The starting design was a 64-residue helical minibinder set against a thioredoxin-dependent peroxiredoxin from Candidatus Methanomassiliicoccus intestinalis. All structures and outcomes here are computed rather than measured, and may not reflect real binding.

Target sequence: MSDTQLKSGDDAPSFKLDSAEGEISLSDFKKIILYFYSKDNTSGCTKQAVSFNESYESFKKMEYEIIGISKDTVSSHKKFAEKYGLKFHLLSDPDCKTAEAYGVRKEKMMYGKKVMGTVRSAFIIEEGKIVSALYNIKAESSAESVLEALKINE

Starting binder sequence: DEVDELDDLHEYVDDVYKEEGLSRRVYRRIKREIRDFKRYRLITFKDLFNKVIYIIERFFKNNQ

In silico complex, binder last:
């Protein structure tokens, strides 16, 4: 289990994961907004997906592809995207290896019980490098947090 | 907050089901408990969490 969080300048951990659009790799796109979430259709993860979707055109203008990653199956992702009209890619990471490489899996204490959870995070990636790593972002303002980070790094 | 806690609980229950061998019947019971919590709000999230953990731990104790 990795506790190492990524920072600006780090190499982005590679991935090659299935989606409704076929297999997608880190190297398929020069500019990526990558975010991790825990499960399709939960309240927080839905708010986060809608947040990014509402800003889709803004990110597209800046030539960023939006990619969401969770443990869910491609079939689940397809239904989730259809239900909420999501315009971006959702990738299936069923063994959590990509999530772990990005430092978004963490042990949490809930009422005296240790559980593993996904830290709500987003990453700005350009040409395989981390431009910005945003850990512990809020679900409904996720896109705003990324847009703010883009302004600082431009 | 409760949104993040609910997401974490869902993720934990799914992980236990997929990786630890929780039965489909118990998994569905737990999902109903979460649904009922969200719909009726008759107990606190802490009470829901403790109930879910109890159900899971009792299942594995009885099915060693």

The binder's acidic first helix lay across a basic surface formed by target Lys39, Lys71, Arg105, Lys108 and Arg120, with binder Asp7 at the start of the target helix bearing Gly44 and Cys45. The binder's third helix rested on target Met110, Tyr111 and Lys113.

The first design combined E5M, L6Q and E11M, and was a predicted improvement on the start. Binder Met5 traded a hydrogen bond to target Tyr111 for packing against it, while staying against Met110, a plausible fit for a flexible nonpolar side chain. Met11 gave up the glutamate's salt bridges to target Lys71 and Arg105 but packed against both, and binder Asp8 took over hydrogen bonding to the backbone of target Thr118. Gln6 made no lasting contact. The replacements cannot be credited separately, and all were carried forward.

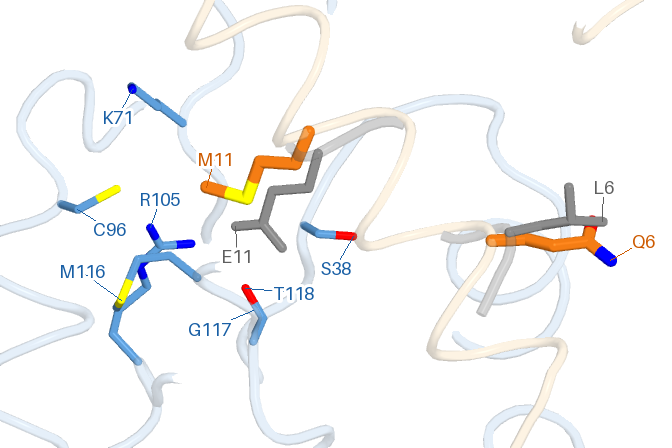
E11M and L6Q are shown with target Ser38, Lys71, Arg105 and Thr118, with old side chains gray, new ones orange and target residues blue. Only one of the repeated predictions is pictured each time, with dashes for its possible hydrogen bonds; some don't hold up in repeat predictions, and the text doesn't count them.

With M11R and R41G, engagement with the target likely intensified. Where methionine had only packed, binder Arg11 hydrogen-bonded to the backbone of target Ser38 and formed a salt bridge with Asp72. Reaching this acid may have outweighed the nearby positive charge of target Lys39. Binder position 41, in a loop, had no steady target contact either way, though an indirect effect is possible. This design became the running best.

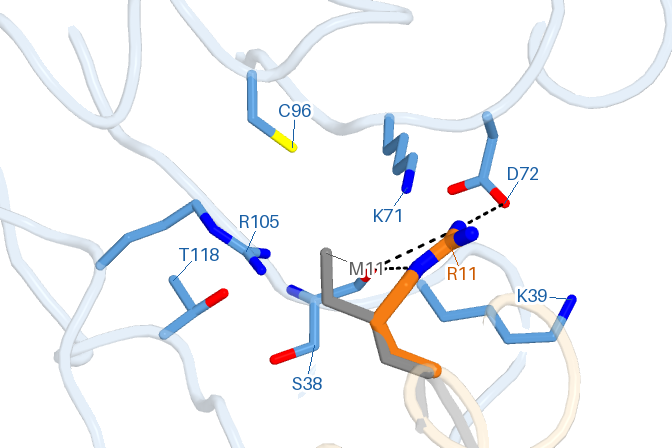
M11R is shown with target Ser38, Lys39, Lys71 and Asp72.

When it came to Y12H, N50L and I53M, predicted binding got better. On the third helix, binder Asn50 had only grazed target Tyr111, whereas leucine packed against both Tyr111 and Lys113. Met53 kept the isoleucine's contact with target Lys113 and also reached Val115, which binder His12 touched as tyrosine had. Fuller nonpolar cover of this patch, including the lysine's hydrocarbon stem, is a plausible explanation. All three replacements joined the running best.

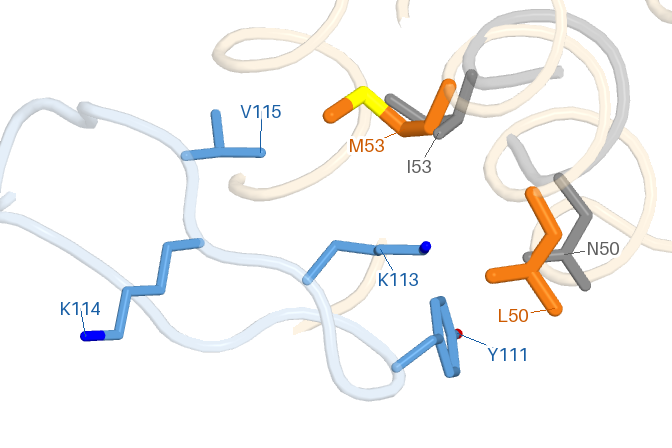
I53M and N50L are shown with target Tyr111, Lys113 and Val115.

The M5R and E19P variant was predicted to bind far less strongly than the running best. Binder Arg5 still lay against target Met110 and Tyr111, but brought a positive charge to a largely nonpolar spot. Pro19 lost the glutamate's salt bridge to target Lys71, and proline, lacking a backbone amide hydrogen, may also have disturbed the first helix. Neither was kept.

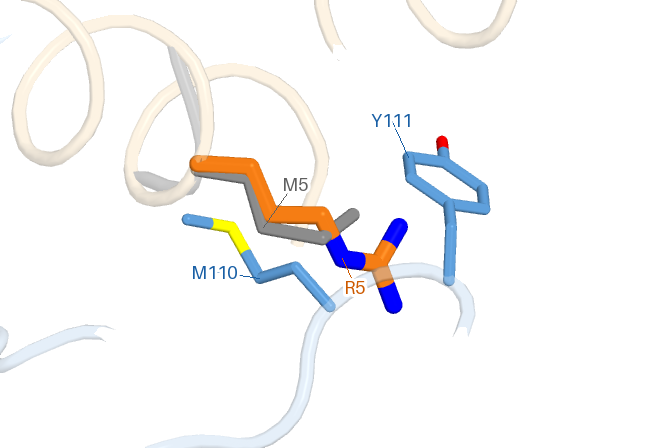
M5R is shown with target Met110 and Tyr111.

Next came H10M, R11E and H12Y, a predicted regression from the running best. Binder Glu11 recovered its original bonds to target Lys71, Arg105 and Thr118, but the arginine's bridge to Asp72 was gone, and binder Asp8 lost its contacts with target Ser38 and Gly117. Met10 added target Lys39 to the histidine's contact with Thr42, and Tyr12 stayed on Val115. The design was dropped, a reminder that a residue can make attractive bonds while its neighbours lose theirs.

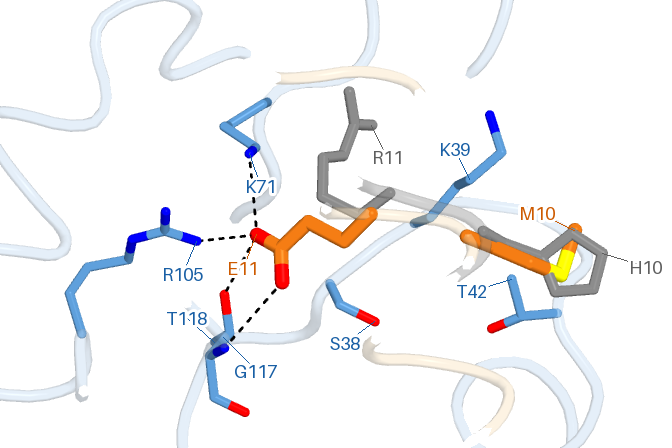
R11E and H10M are shown with target Lys39, Thr42, Lys71, Arg105 and Thr118.

For H12V and M53D, predicted engagement faded sharply, and the binder shifted on the target. Binder Asp53 left target Lys113 and Val115 for Met110 and the backbone of Tyr111. Val12 touched target Met110 as well as Val115, while binder Met5 lost its packing. A short, charged side chain was probably a poor substitute for methionine on this patch, and the running best stood.

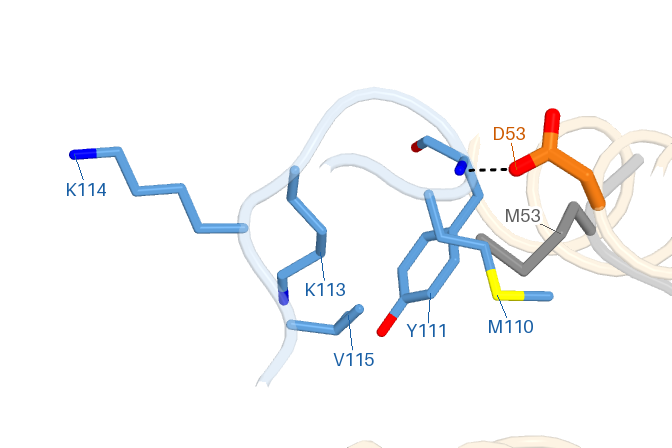
M53D is shown with target Met110, Tyr111, Lys113 and Val115.

With E2D, R11H and K46R, modelled binding got much worse. Binder His11 hydrogen-bonded to target Arg105 but lacked the arginine's links to Asp72 and the Ser38 backbone, and binder Asp8 again lost its bond to Ser38. Asp2 had no steady contact, and Arg46 lay on target Tyr111 as lysine had. That leaves position 11 the likeliest cause, and the design was set aside.

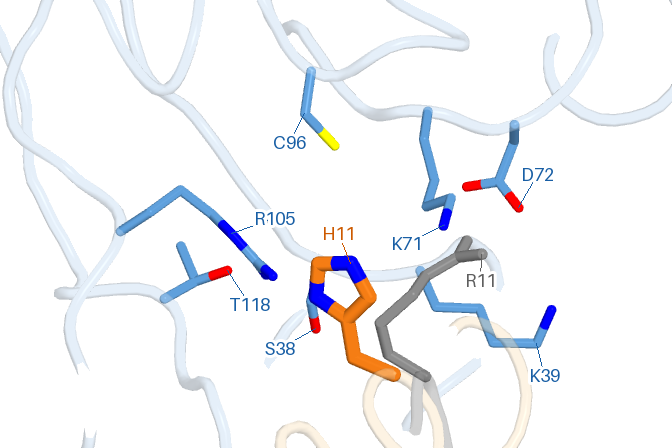
R11H is shown with target Ser38, Lys71, Asp72 and Arg105.

The V3E and E19D variant was expected to bind about as strongly as the running best. Binder Val3 had hardly met the target, whereas glutamate hydrogen-bonded to target Ser43 and formed a salt bridge with Lys47. It also approached target Glu140, whose like charge may have offset the gain. Asp19 preserved the bridge to target Lys71. The running best was retained.

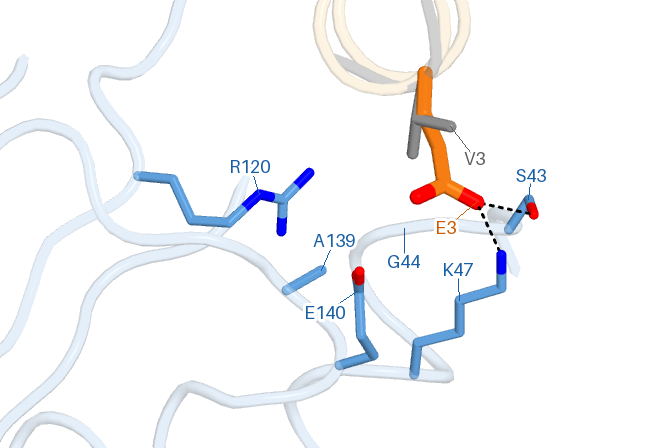
V3E is shown with target Ser43, Gly44, Lys47 and Glu140.

D7H with D8F was a large predicted regression, and the model could not place the binder with confidence. Binder Asp7 had hydrogen-bonded to target Thr42 and the backbone of Gly44 and Cys45, while pairing with Arg120. A carboxylate suits the start of a helix, where backbone amides lack partners. Binder Asp8 had bonded to target Ser38, Lys108 and the Thr118 backbone. Bulkier, largely neutral rings presumably could not fill these roles, and both were discarded.

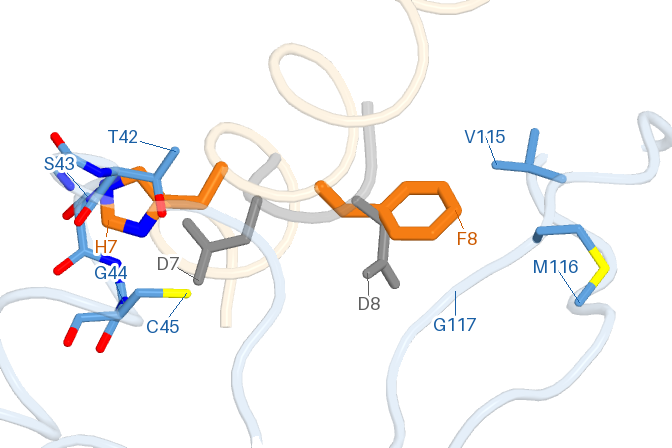
D7H and D8F, laid onto the earlier pose, are shown with target Thr42, Gly44, Cys45 and Gly117.

With D8K and R11L, engagement likely weakened greatly, and no reliable pose emerged. Lysine reversed the binder charge that had paired with target Lys108, while leucine could make neither the arginine's hydrogen bond to target Ser38 nor its bridge to Asp72. Since nonpolar methionine had been tolerated at position 11, the charge reversal is the stronger suspect. Neither was carried forward.

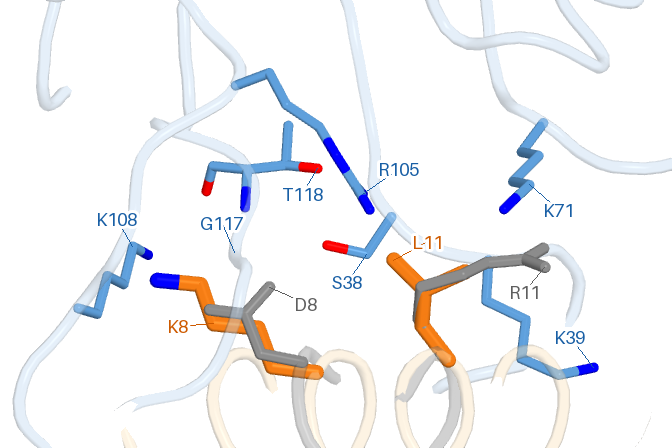
R11L and D8K, laid onto the earlier pose, are shown with target Ser38, Lys71, Lys108 and Thr118.

As for D7M, D15Q and F49I, predicted binding got far worse, again leaving the pose uncertain. Methionine removed the binder carboxylate at target Gly44 and Cys45, and glutamine removed a charge paired with target Lys71. Isoleucine replaced binder Phe49, whose ring had spanned target Met110, Tyr111, Lys113 and Val115. Any of these could have mattered, and the design was dropped.

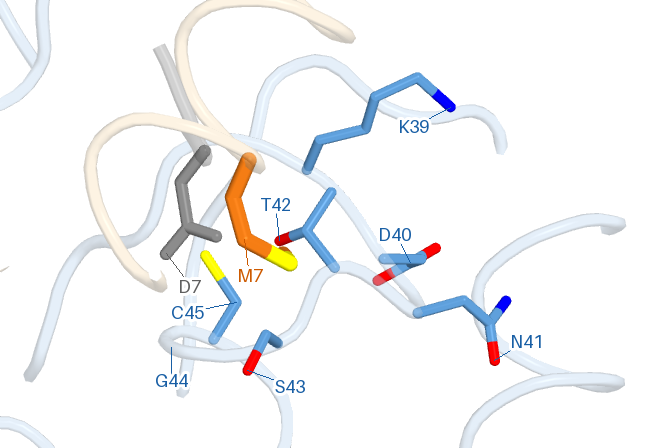
D7M, laid onto the earlier pose, is shown with target Thr42, Ser43, Gly44 and Cys45.

The H10N, R11Q and D15Y variant was modelled as binding much less strongly than the running best. Binder Asn10 lost the histidine's contact with target Thr42, Gln11 bonded to Thr118 instead of Asp72, and Tyr15 lay on Met116 in place of the aspartate's bridge to Lys71. Binder Asp7 also lost its hold on target Gly44. The new contacts apparently did not make up for these losses, so none of the replacements was kept.

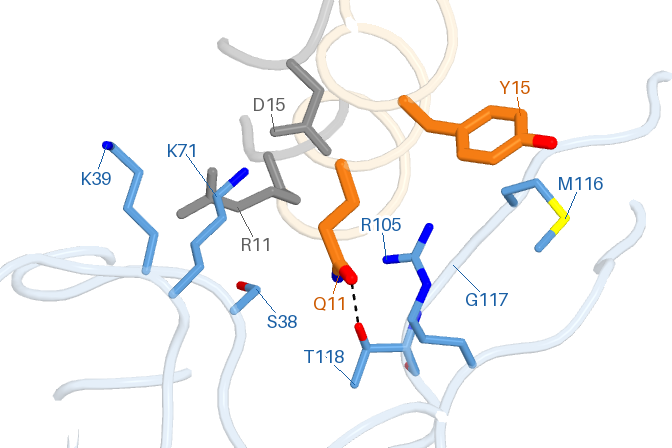
R11Q and D15Y are shown with target Ser38, Lys71, Met116 and Thr118.

D4E, E19S and M53F together were a predicted step back from the running best. The longer binder Glu4 switched its salt bridge from target Arg120 to Lys108, and Ser19 lost the bridge to Lys71. Phe53 kept the methionine's partners, target Lys113 and Val115, but binder His12 and Leu50 lost contact with Val115 and Lys113 respectively, perhaps crowded by the ring. The running best was unchanged.

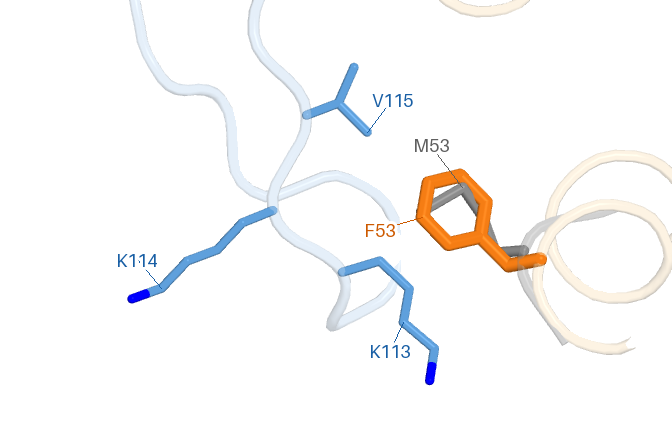
M53F is shown with target Lys113, Lys114 and Val115.

For D7E, F49Y and E57Q, predicted engagement fell steeply, with no dependable placement of the binder. Glutamate lengthened the binder side chain that had fitted against target Gly44 and Cys45. Tyrosine added a hydroxyl to the ring on the target's Met110 patch, and glutamine removed the charge paired with target Lys113. Chemically modest changes were thus not safe in combination, and they were discarded.

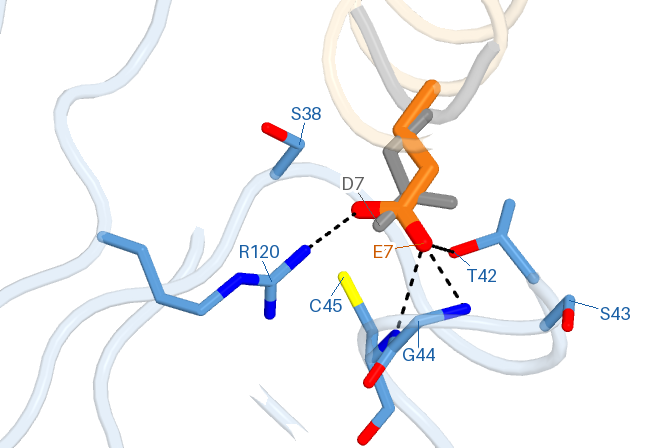
D7E, laid onto the earlier pose, is shown with target Thr42, Gly44, Cys45 and Arg120.

When D7E came with E2S and L50M instead, predicted binding also got far worse. Binder Glu7 reproduced the aspartate's contacts, and Ser2 had no steady partner. Met50 only brushed target Tyr111 and Lys113, where leucine had packed, and binder Met53 lost target Val115. Looser packing may have contributed, or the longer acid may have fitted with strain, but the contacts do not fully explain so large a drop. This design too was set aside.

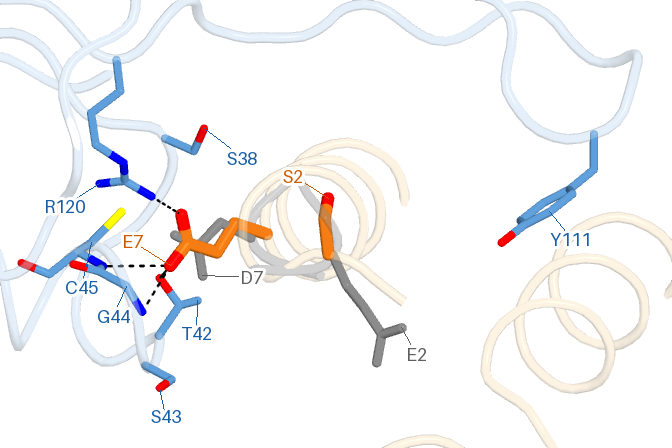
D7E and E2S are shown with target Thr42, Gly44, Cys45 and Arg120.

The K46N and F49M variant was predicted to bind less strongly than the running best. The shorter binder Asn46 scarcely reached target Tyr111, on which lysine had rested. Met49 held target Met110 and Tyr111 but not Lys113 or Val115, and binder Met5 and Phe45 both lost Tyr111. A broad ring and a long neighbour seem to cover this surface better, and they were retained.

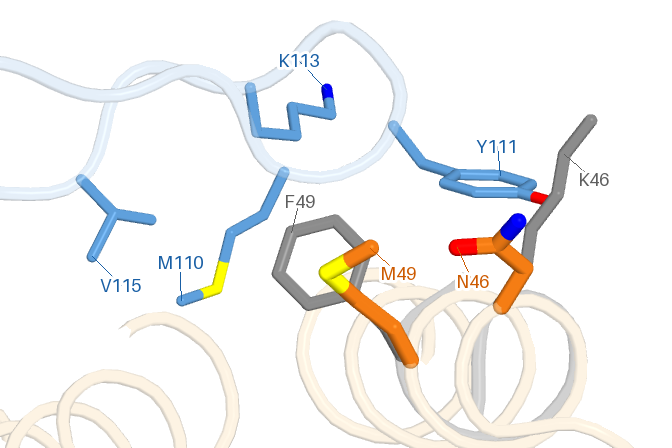
F49M and K46N are shown with target Met110, Tyr111, Lys113 and Val115.

D4E paired with E19R was a large predicted regression, and the pose could not be trusted. Binder Asp4 had bridged to target Arg120, and Glu19 to Lys71. D4E had earlier been part of a milder decline, which points toward repulsion between Arg19 and that lysine, although neither replacement was tested alone. Neither was kept.

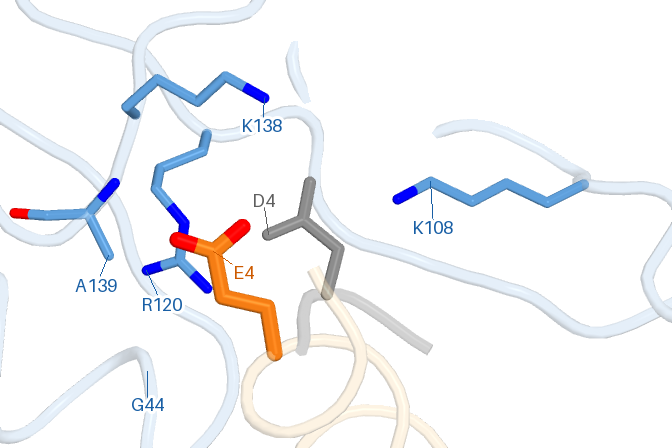
D4E, laid onto the earlier pose, is shown with target Gly44, Lys108 and Arg120.

The overall best was therefore the third design, carrying E5M, L6Q, E11R, Y12H, R41G, N50L and I53M relative to the start. Its predicted binding was far better than the start's, with a confidently modelled interface.

Final binder sequence: DEVDMQDDLHRHVDDVYKEEGLSRRVYRRIKREIRDFKRYGLITFKDLFLKVMYIIERFFKNNQ

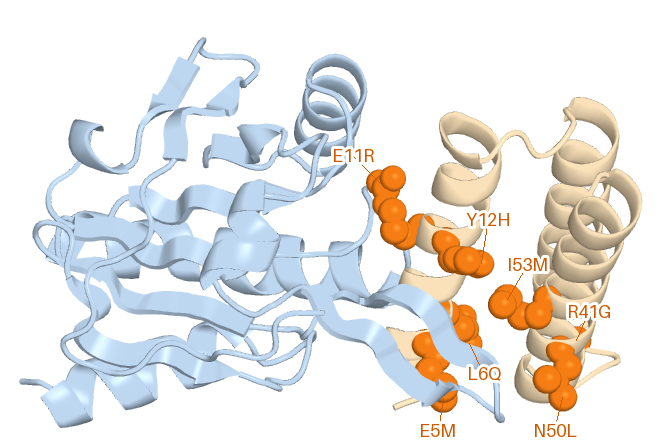
The final complex is shown with the target pale blue, the binder pale orange and side chains that differ from the start as orange spheres.

For this target, the predictions favor a mostly acidic first helix. Binder Asp7 sits at target Thr42, Gly44, Cys45 and Arg120, and binder Asp8 at target Ser38, Lys108 and Thr118. Every design that replaced either fared far worse, even with glutamate at position 7, though always alongside other replacements. Acids at binder positions 4, 15 and 19 complement target Arg120 and Lys71, while position 11 did best as an arginine reaching target Asp72.

Over target Met110, Tyr111, Lys113 and Val115, the predictions favor nonpolar packing from binder Met5, Phe49, Leu50 and Met53, with the long Lys46 alongside. They argue against positive charge at binder positions 5, 8 and 19, proline in the first helix, a short acid at position 53, and giving up the ring at position 49.